Engineer: The target is inosose dehydratase from Clostridiaceae bacterium: MKSCIPKAKLIGADVMRVTGSSLMFRHEPHGPQIGALTKQFKEAIKIAEDYEIKLAVENHIDYTADEIMQLLENVDSPNFGVNFDTGNFLRLLDDPVRGMEILAPYVLAVHLKDLQVNIKEAKPTDWFFFSGVPVGQGLVDNQSLANILNKQNFTGFLAVEIDHPHADWKGREEEAVAQSVAGMKKIVGSLE

The starting design is a 64-residue minibinder: MKILYYLEEKDEDGNVVAEAASTTDEEIDLSELEDSNITVTVVIADEFVVRDPDVDRIIVYLLL

In silico complex, binder last:
């Protein structure tokens, strides 16, 4: 992470997305994890400030919106914010709309994704019971999320993401990407 | 013409732990950016598609 900050500056980036935790630690107590991340990001943000880089922690499949907000409050820097992934709170059964309402003032970048229930392939031992579908074709209310974020006058990147594609889309990746881009353009075109 | 630079750092398990993207009109000398765990992808297009087979992930940066 720290060694990547100068390189992000060299390519002319303003924001670097970082991850908070590994999925393997999701079931361990979160209080100590948030404490450790607070210390780590306080150190990293000093370096990022020197390079005029903002750090955006992604809501990965690890922490709720309230826990991410606690981390933001602990680090307490205008150069530390969120890379909001529109699907990842649903994977935790946390409400994405409430998550955006809490986090929108701190969002620096967005991963725009959509999810569907993975009934055909999910196993009890899997980490994920949802799989990626094109934006606009799943369970994530991306239009509401985008509208909330637009009220903050957001100007960062929107990155369309498909991870762990649904069985219906395996072997159709180019088609899924094209439909996600069309879905994103429809959402952006419908912003008030 | 826009050039998209996509920078990523992976951990020992192949997970992307840091990433950044930028659009620019200038070519950047990539020789100083090489590292065993840090890669740069360069795209000259209206859309930038990143496929990562290690984590089954596709991400698209759109140029406005």
């Amino acid at each position: 992470m720290k060694s990547c900050i100068p390189k992000a500056k060299l390519i002319g980036a303003d924001v670097m997305r970082v991850t908070g935790s590994s999925l393997m630690f999701r079931h361990e107590p979160h209080g100590p994890q948030i404490g450790a991340l607070t210390k780590q990001f306080k150190e990293a943000i000093k370096i990022a400030e020197d390079y005029e880089i903002k750090l955006a922690v992604e809501n990965h499949i690890d922490y709720t919106a309230d826990e991410i907000m606690q981390l933001l409050e602990n680090v307490d820097s205008p150069n530390f914010g969120v890379n909001f992934d529109t699907g990842n709170f649903l994977r935790l059964l946390d409400d994405p709309v409430r998550g955006m309402e809490i986090l929108a003032p701190y969002v620096l970048a967005v991963h725009l994704k959509d999810l569907q229930v993975n009934i055909k392939e999910a196993k009890p031992t899997d980490w994920f019971f949802f799989s990626g579908v094109p934006v606009g074709q799943g369970l994530v209310d991306n239009q509401s999320l985008a509208n909330i974020l637009n009220k903050q006058n957001f100007t960062g990147f929107l990155a369309v993401e498909i991870d762990h594609p649904h069985a219906d889309w395996k072997g159709r990746e180019e088609e899924a990407v094209a439909q996600s881009v069309a879905g994103m353009k429809k959402i952006v075109g419908s912003l008030e | 013409m826009k050039i998209l630079y996509y920078l990523e750092e992976k951990d020992e398990d192949g997970n992307v732990v840091a990433e950044a993207a930028s659009t620019t009109d200038e070519e950047i000398d990539l020789s100083e950016l090489e590292d065993s765990n840090i890669t740069v992808t360069v795209v000259i297009a209206d859309e930038f598609v990143v496929r990562d087979p290690d984590v089954d992930r596709i991400i698209v940066y759109l140029l406005l």

How does it sit?

Analyst: Every structure and binding effect here is a model prediction, not an experimental finding. The binder's second strand pairs with the backbone of target R17 and T19, and its fifth with target V160, I162 and H164. Binder I58, V60 and L62 lie along the target helix bearing V177, V181 and M184. Binder Y5, L7, L33 and I38 cover another helical stretch, from target C4 to I11.

Engineer: Does a variant with A20W, I38E and R57G bind more tightly than the start?

Analyst: No, predicted binding is weaker, and the start remains the current lead. Binder A20 rests against target M16, I38 against target C4 and K7, and R57 forms a salt bridge with target E161. The variant has no reliable placement, so its contacts cannot be read. Crowding, a charge in a greasy site or a more flexible strand could each contribute.

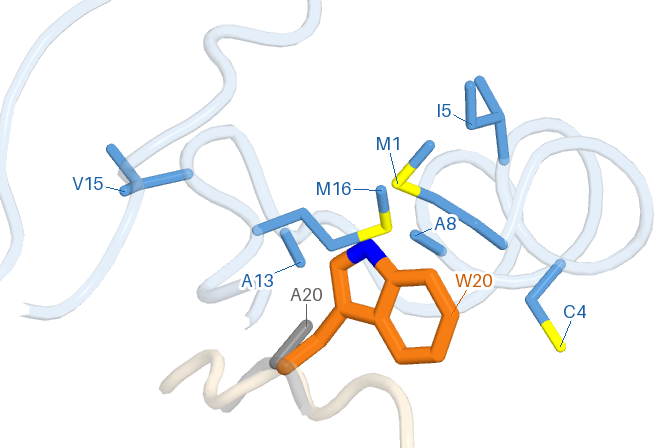
A20W near target A8, V15 and M16, with the old side chain gray, the new one orange and target residues blue. Each close-up shows one of several predicted models, with close polar atoms joined by dashes; the description keeps to bonds found in a majority of the models.

Engineer: Does E19S, in the second strand, compromise binding?

Analyst: No, it is predicted to match the lead, and is not kept. Serine gives up glutamate's salt bridge to target R17 and hydrogen bond to target H111. It retains the backbone pairing and makes its own hydrogen bond to R17, so the charge seems dispensable.

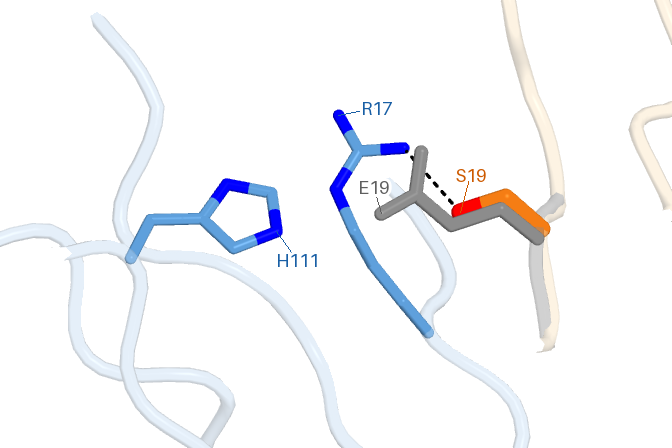
E19S with target R17 and H111.

Engineer: How does I3K, in the first strand, stack up?

Analyst: Ahead in the predictions, so it becomes the current lead. Neither side chain keeps hold of the target, so contacts do not explain the gain.

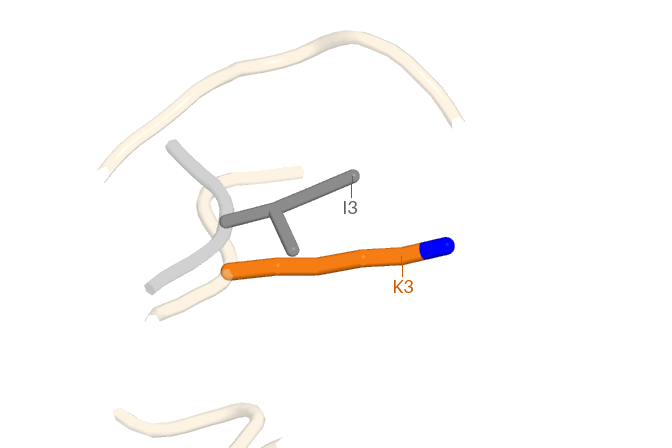
I3K, with no target residue close enough to draw.

Engineer: Do V17I, S22N, V42K and L62Y together tighten binding?

Analyst: Yes, the variant is predicted to bind more tightly, and all four carry forward. In the fifth strand, Y62 stays against target M184, leaves V181 and adds a backbone hydrogen bond to target L158. In the second, N22 preserves serine's hydrogen bonds to the backbone of target I11 and G12, while I17 still pairs with target T19. Position 42 stays off the interface. Binder T23 also reaches target F157, but this variant alone cannot divide the credit.

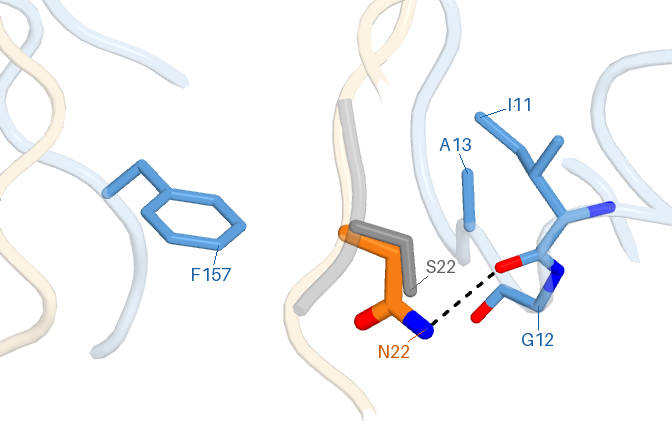
S22N with target I11, G12, A13 and F157.

Engineer: Does L64N, at the binder's C-terminus, compromise binding?

Analyst: Yes, the model has it weakening binding, so leucine stays. Leucine leans on target V188 and pairs with the backbone of target G156. Asparagine holds neither, probably because a polar amide suits this hydrophobic spot poorly.

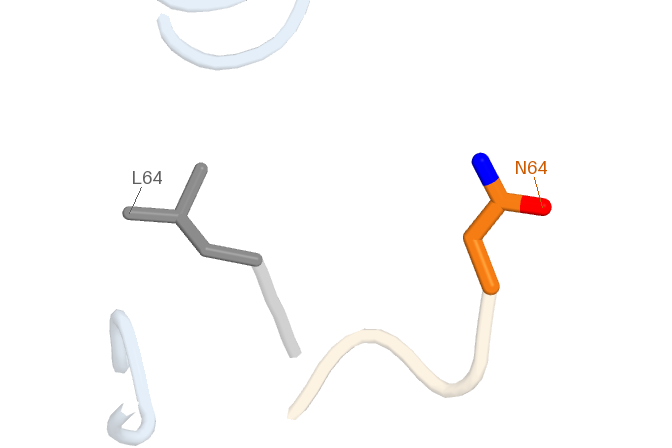
L64N, with the old binder laid onto the new pose and no target residue close enough to draw.

Engineer: Where does I59L, in the fifth strand, stand against the lead?

Analyst: Ahead on predicted binding, and it is adopted. Isoleucine touches target A159 and E161, while leucine touches only E161. Moving the side chain's branch away from the backbone may ease the fit, though the contacts show no clear reason.

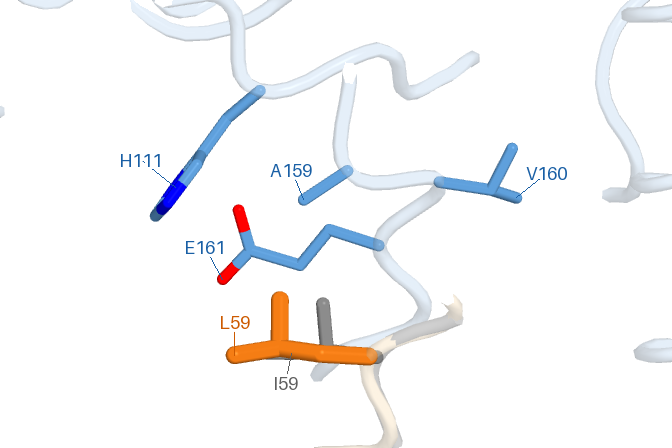
I59L with target H111, A159, V160 and E161.

Engineer: Is binding tighter with L7Y, N22H, I58M and L63M?

Analyst: No, it is computed to be weaker, and the set is dropped. Y7 still covers target C4, K7 and A8, and M63 still meets target G156 and F157. M58 keeps its pairing with target I162 and extends to E173. H22 loses the hydrogen bond to the backbone of target I11. Elsewhere, binder I17 no longer pairs with target T19. Poorer backbone bonding may be the cost, but no single substitution can be blamed.

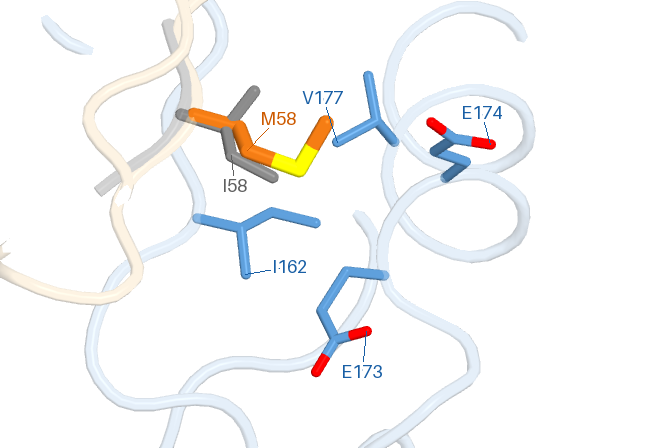
I58M with target I162, E173, E174 and V177.

Engineer: Does E47G, in a binder loop, hurt binding?

Analyst: Yes, in the predictions it does, so glutamate stays. E47 only grazes target V181, and glycine has no lasting contact. Binder V60 also loses V181, and binder R51 loses a salt bridge to target E174. The loop may help position its neighbours.

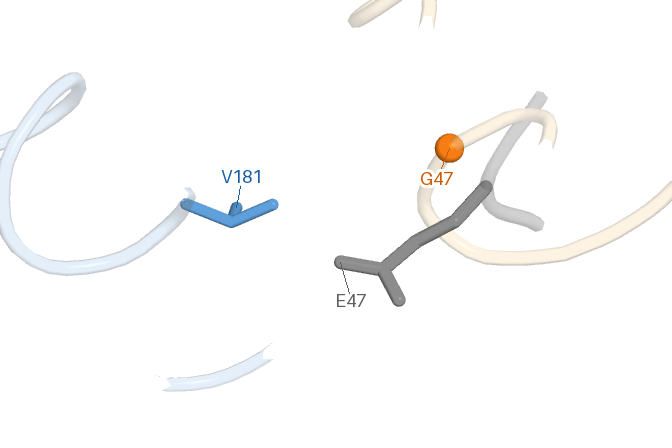
E47G with target V181.

Engineer: How does R57L compare with the current lead?

Analyst: It falls behind in the model and is discarded. On the fifth strand, arginine bridges to target E161 and touches D163, despite sitting near the like-charged target R17. Leucine merely rests against E161. Pairing with this acidic patch apparently outweighs the repulsion.

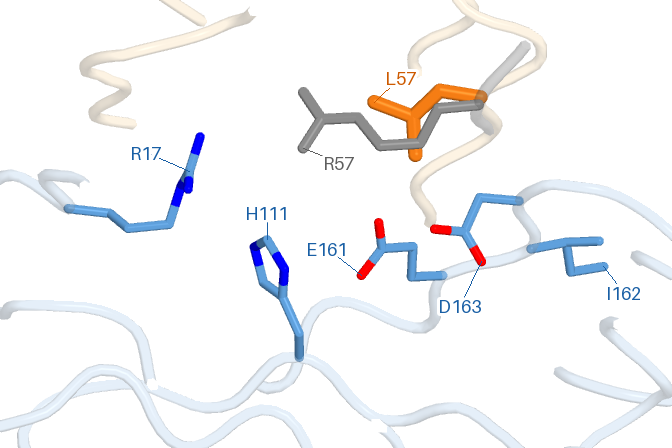
R57L with target R17, H111, E161 and D163.

Engineer: Does combining A21E, L59E and Y61V give tighter binding?

Analyst: No, predicted binding is far weaker, and the lead stands. Binder A21 only brushes the target, and L59 lies against target E161. As glutamates, both form salt bridges with target R17, while binder E19 loses its hydrogen bond to target H111. V61 keeps tyrosine's contact with target F157 but not A159. Crowded negative charges near target E161, or the missing ring, could outweigh the new bridges.

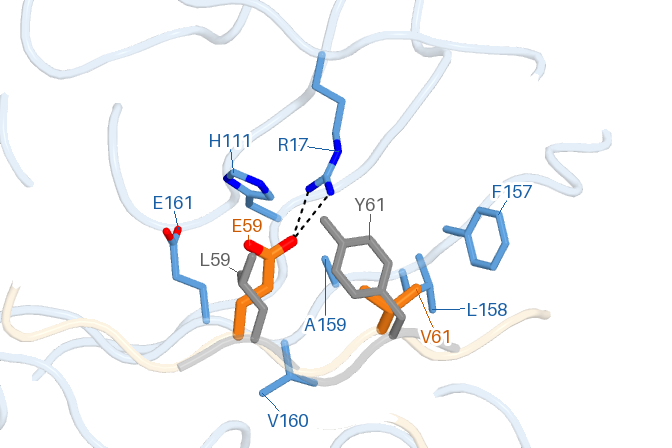
L59E and Y61V with target R17, H111, F157, A159 and E161.

Engineer: Does Y62I compromise binding?

Analyst: Yes, it is expected to, so tyrosine stays. Isoleucine touches target V181 as well as M184, but the backbone bond to target L158 disappears, and binder V60 loses V181. Tyrosine may seat the fifth strand better.

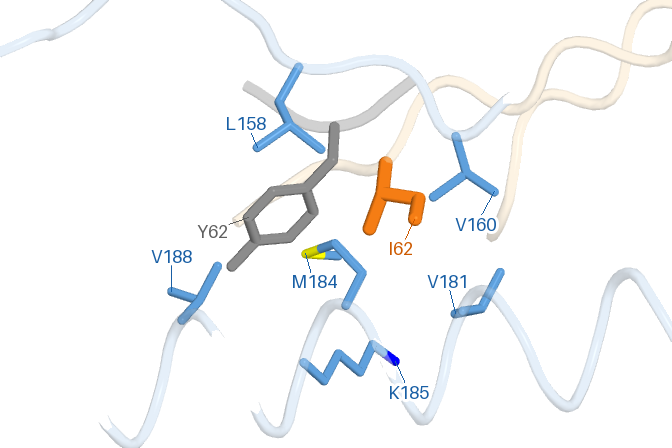
Y62I with target L158, V181 and M184.

Engineer: How does E47R stack up?

Analyst: Far behind in the predictions, and it is not kept. Arginine loses the loop's light touch on target V181, and binder Y62 stops pairing with target L158. Repulsion from nearby target K185 is plausible, but glycine also does poorly here, so glutamate itself seems to contribute something.

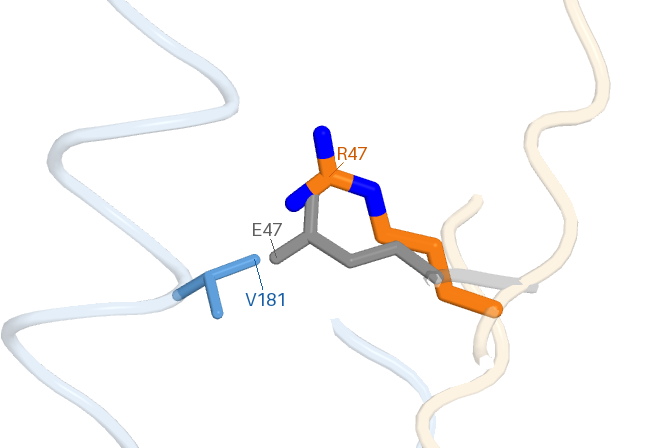
E47R with target V181.

Engineer: Does Y62L, restoring the starting residue, bind more tightly?

Analyst: No, modelled binding is weaker, so Y62 remains. Like isoleucine, leucine meets target V181 and M184 without the backbone bond to L158. This reversal isolates tyrosine as useful, and suggests that hydrophobicity alone is not enough there.

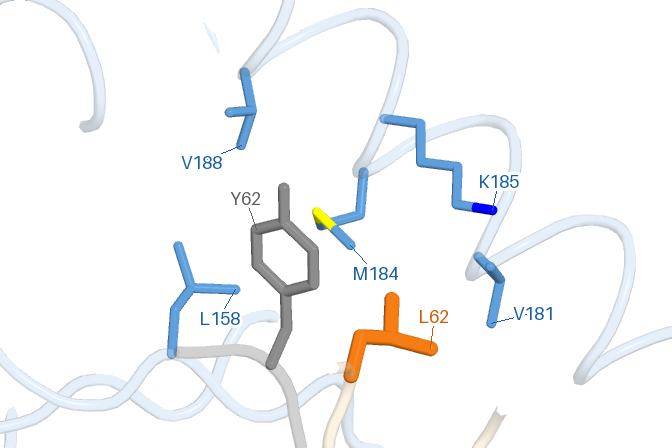
Y62L with target L158, V181 and M184.

Engineer: Does L64A cost any binding?

Analyst: Yes, a loss is predicted, and the lead is unchanged. Alanine keeps the pairing with target G156 and the contact with F154, and touches L158, but cannot reach V188. Both alanine and asparagine lose V188, which points to a need for nonpolar bulk.

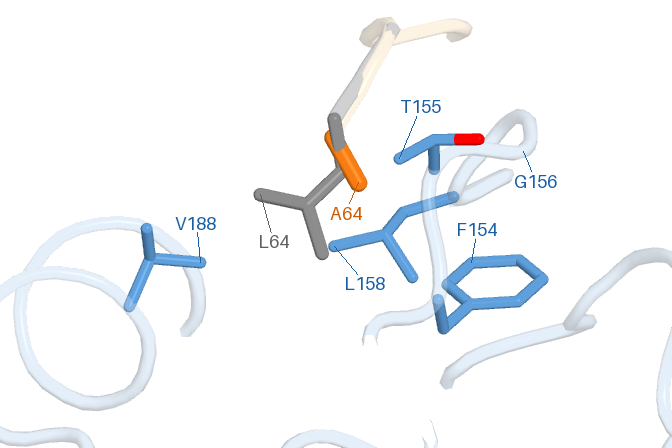
L64A with target F154, G156, L158 and V188.

Engineer: Where does the reversal I17V stand?

Analyst: Roughly level in the model, and I17 stays. Both residues pair with target T19 through the backbone, so the extra carbon probably added little to the earlier combined gain.

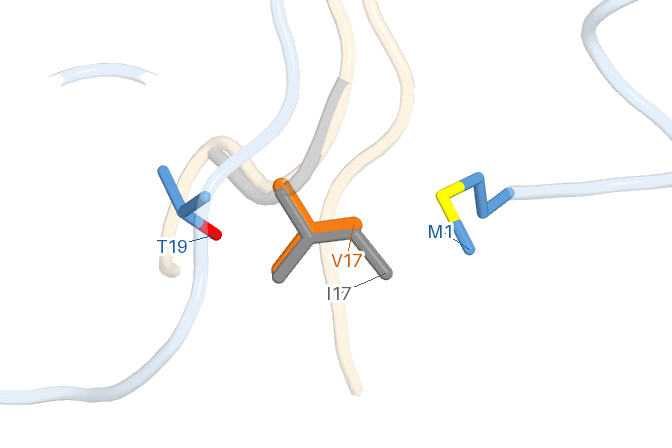
I17V with target M1 and T19.

Engineer: Do E9T, A21F and L33W strengthen binding?

Analyst: No, computed binding is much weaker, and none is kept. In the first strand, T9 lacks glutamate's hydrogen bond to the backbone of target M1. In the loop, W33 still touches target K7 and L10 but loses leucine's backbone hydrogen bond to K7. F21 settles against target F157, while binder T23 leaves it. Binder L7 and A18 also lose target C4. The larger rings may disturb the fit, though their effects cannot be separated from E9T's.

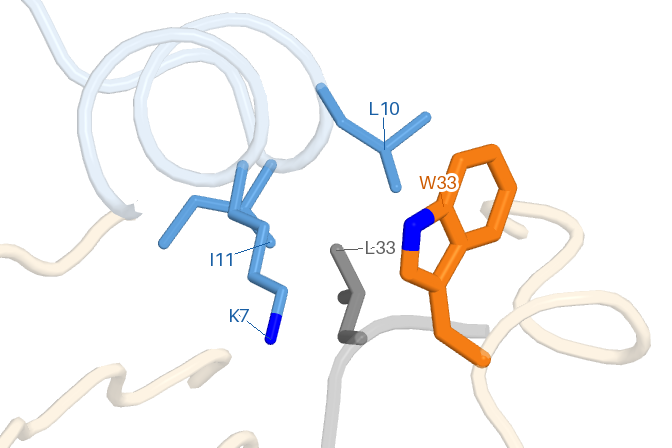
L33W with target K7, L10 and I11.

Engineer: Do E8S, D56G and V60I compromise binding?

Analyst: No, they are a predicted improvement and become the current lead. On the fifth strand, I60 keeps valine's backbone pairing with target V160 and its contact with V181, and its extra carbon brings it against V160 and V177. G56 gives up aspartate's pairing with target H164 and contact with P165. Position 8 has no lasting contact either way, and binder L64 now reaches target L191. Fuller packing at position 60 is a plausible cause, but it is not isolated.

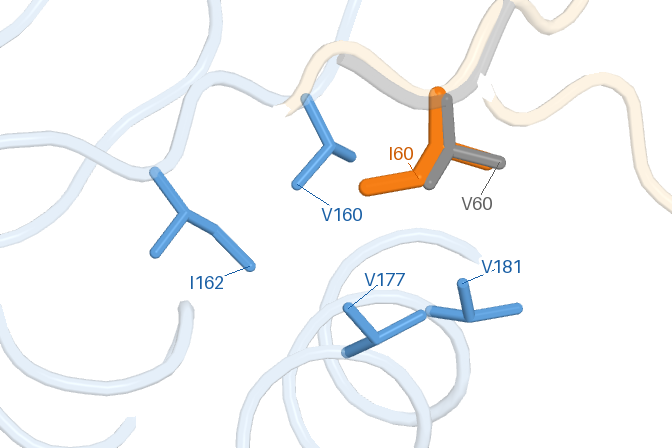
V60I with target V160, I162, V177 and V181.

Engineer: How does E47G stack up against this new lead?

Analyst: Far behind on predicted binding, so E47 stays. Glutamate now rests against target V181, and glycine loses that contact. Binder L33 also loses its backbone bond to target K7, and binder I38 leaves target C4 and K7. A more flexible loop may unsettle distant parts of the interface.

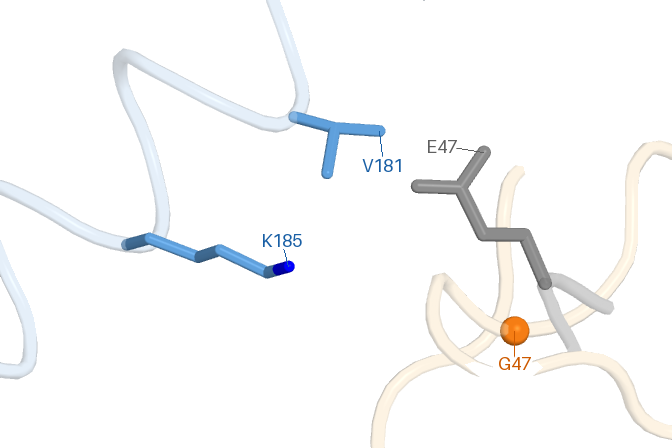
E47G with target V181 and K185.

Engineer: Which design is best overall?

Analyst: The one carrying I3K, E8S, V17I, S22N, V42K, D56G, I59L, V60I and L62Y: MKKLYYLSEKDEDGNVIAEAANTTDEEIDLSELEDSNITVTKVIADEFVVRDPDVGRILIYYLL

It is predicted to bind far better than the start, with a confidently modelled interface.

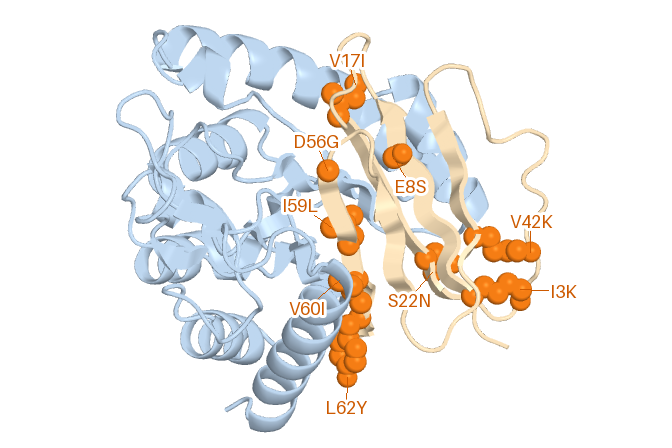
The final complex, with the target pale blue, the binder pale orange and side chains that differ from the start as orange spheres.

Engineer: What does this target want from a binder?

Analyst: The predictions favor backbone pairing along two stretches: binder 17 and 19 with target T19 and R17, and binder 58, 60, 62 and 64 with target I162, V160, L158 and G156. The latter four also carry hydrophobic side chains against the target helix from V177 to V188. Tyrosine beats leucine and isoleucine at binder 62, and 64 prefers leucine to small or polar residues. Isoleucine at 60 fits well, though its support comes from a combined variant.

They also favor leucine at binder 59, arginine at 57 facing target E161, and glutamate at 47, where glycine and arginine are both costly. Binder Y5, L7, L33 and I38 supply largely nonpolar cover from target C4 to I11, while 17 and 19 tolerate the smaller residues tried. The predictions discourage disturbing the backbone pairing around binder 62 and 64. More tentatively, since these changes come only in groups, they discourage extra acids around target R17 and large rings at binder 20, 21 and 33.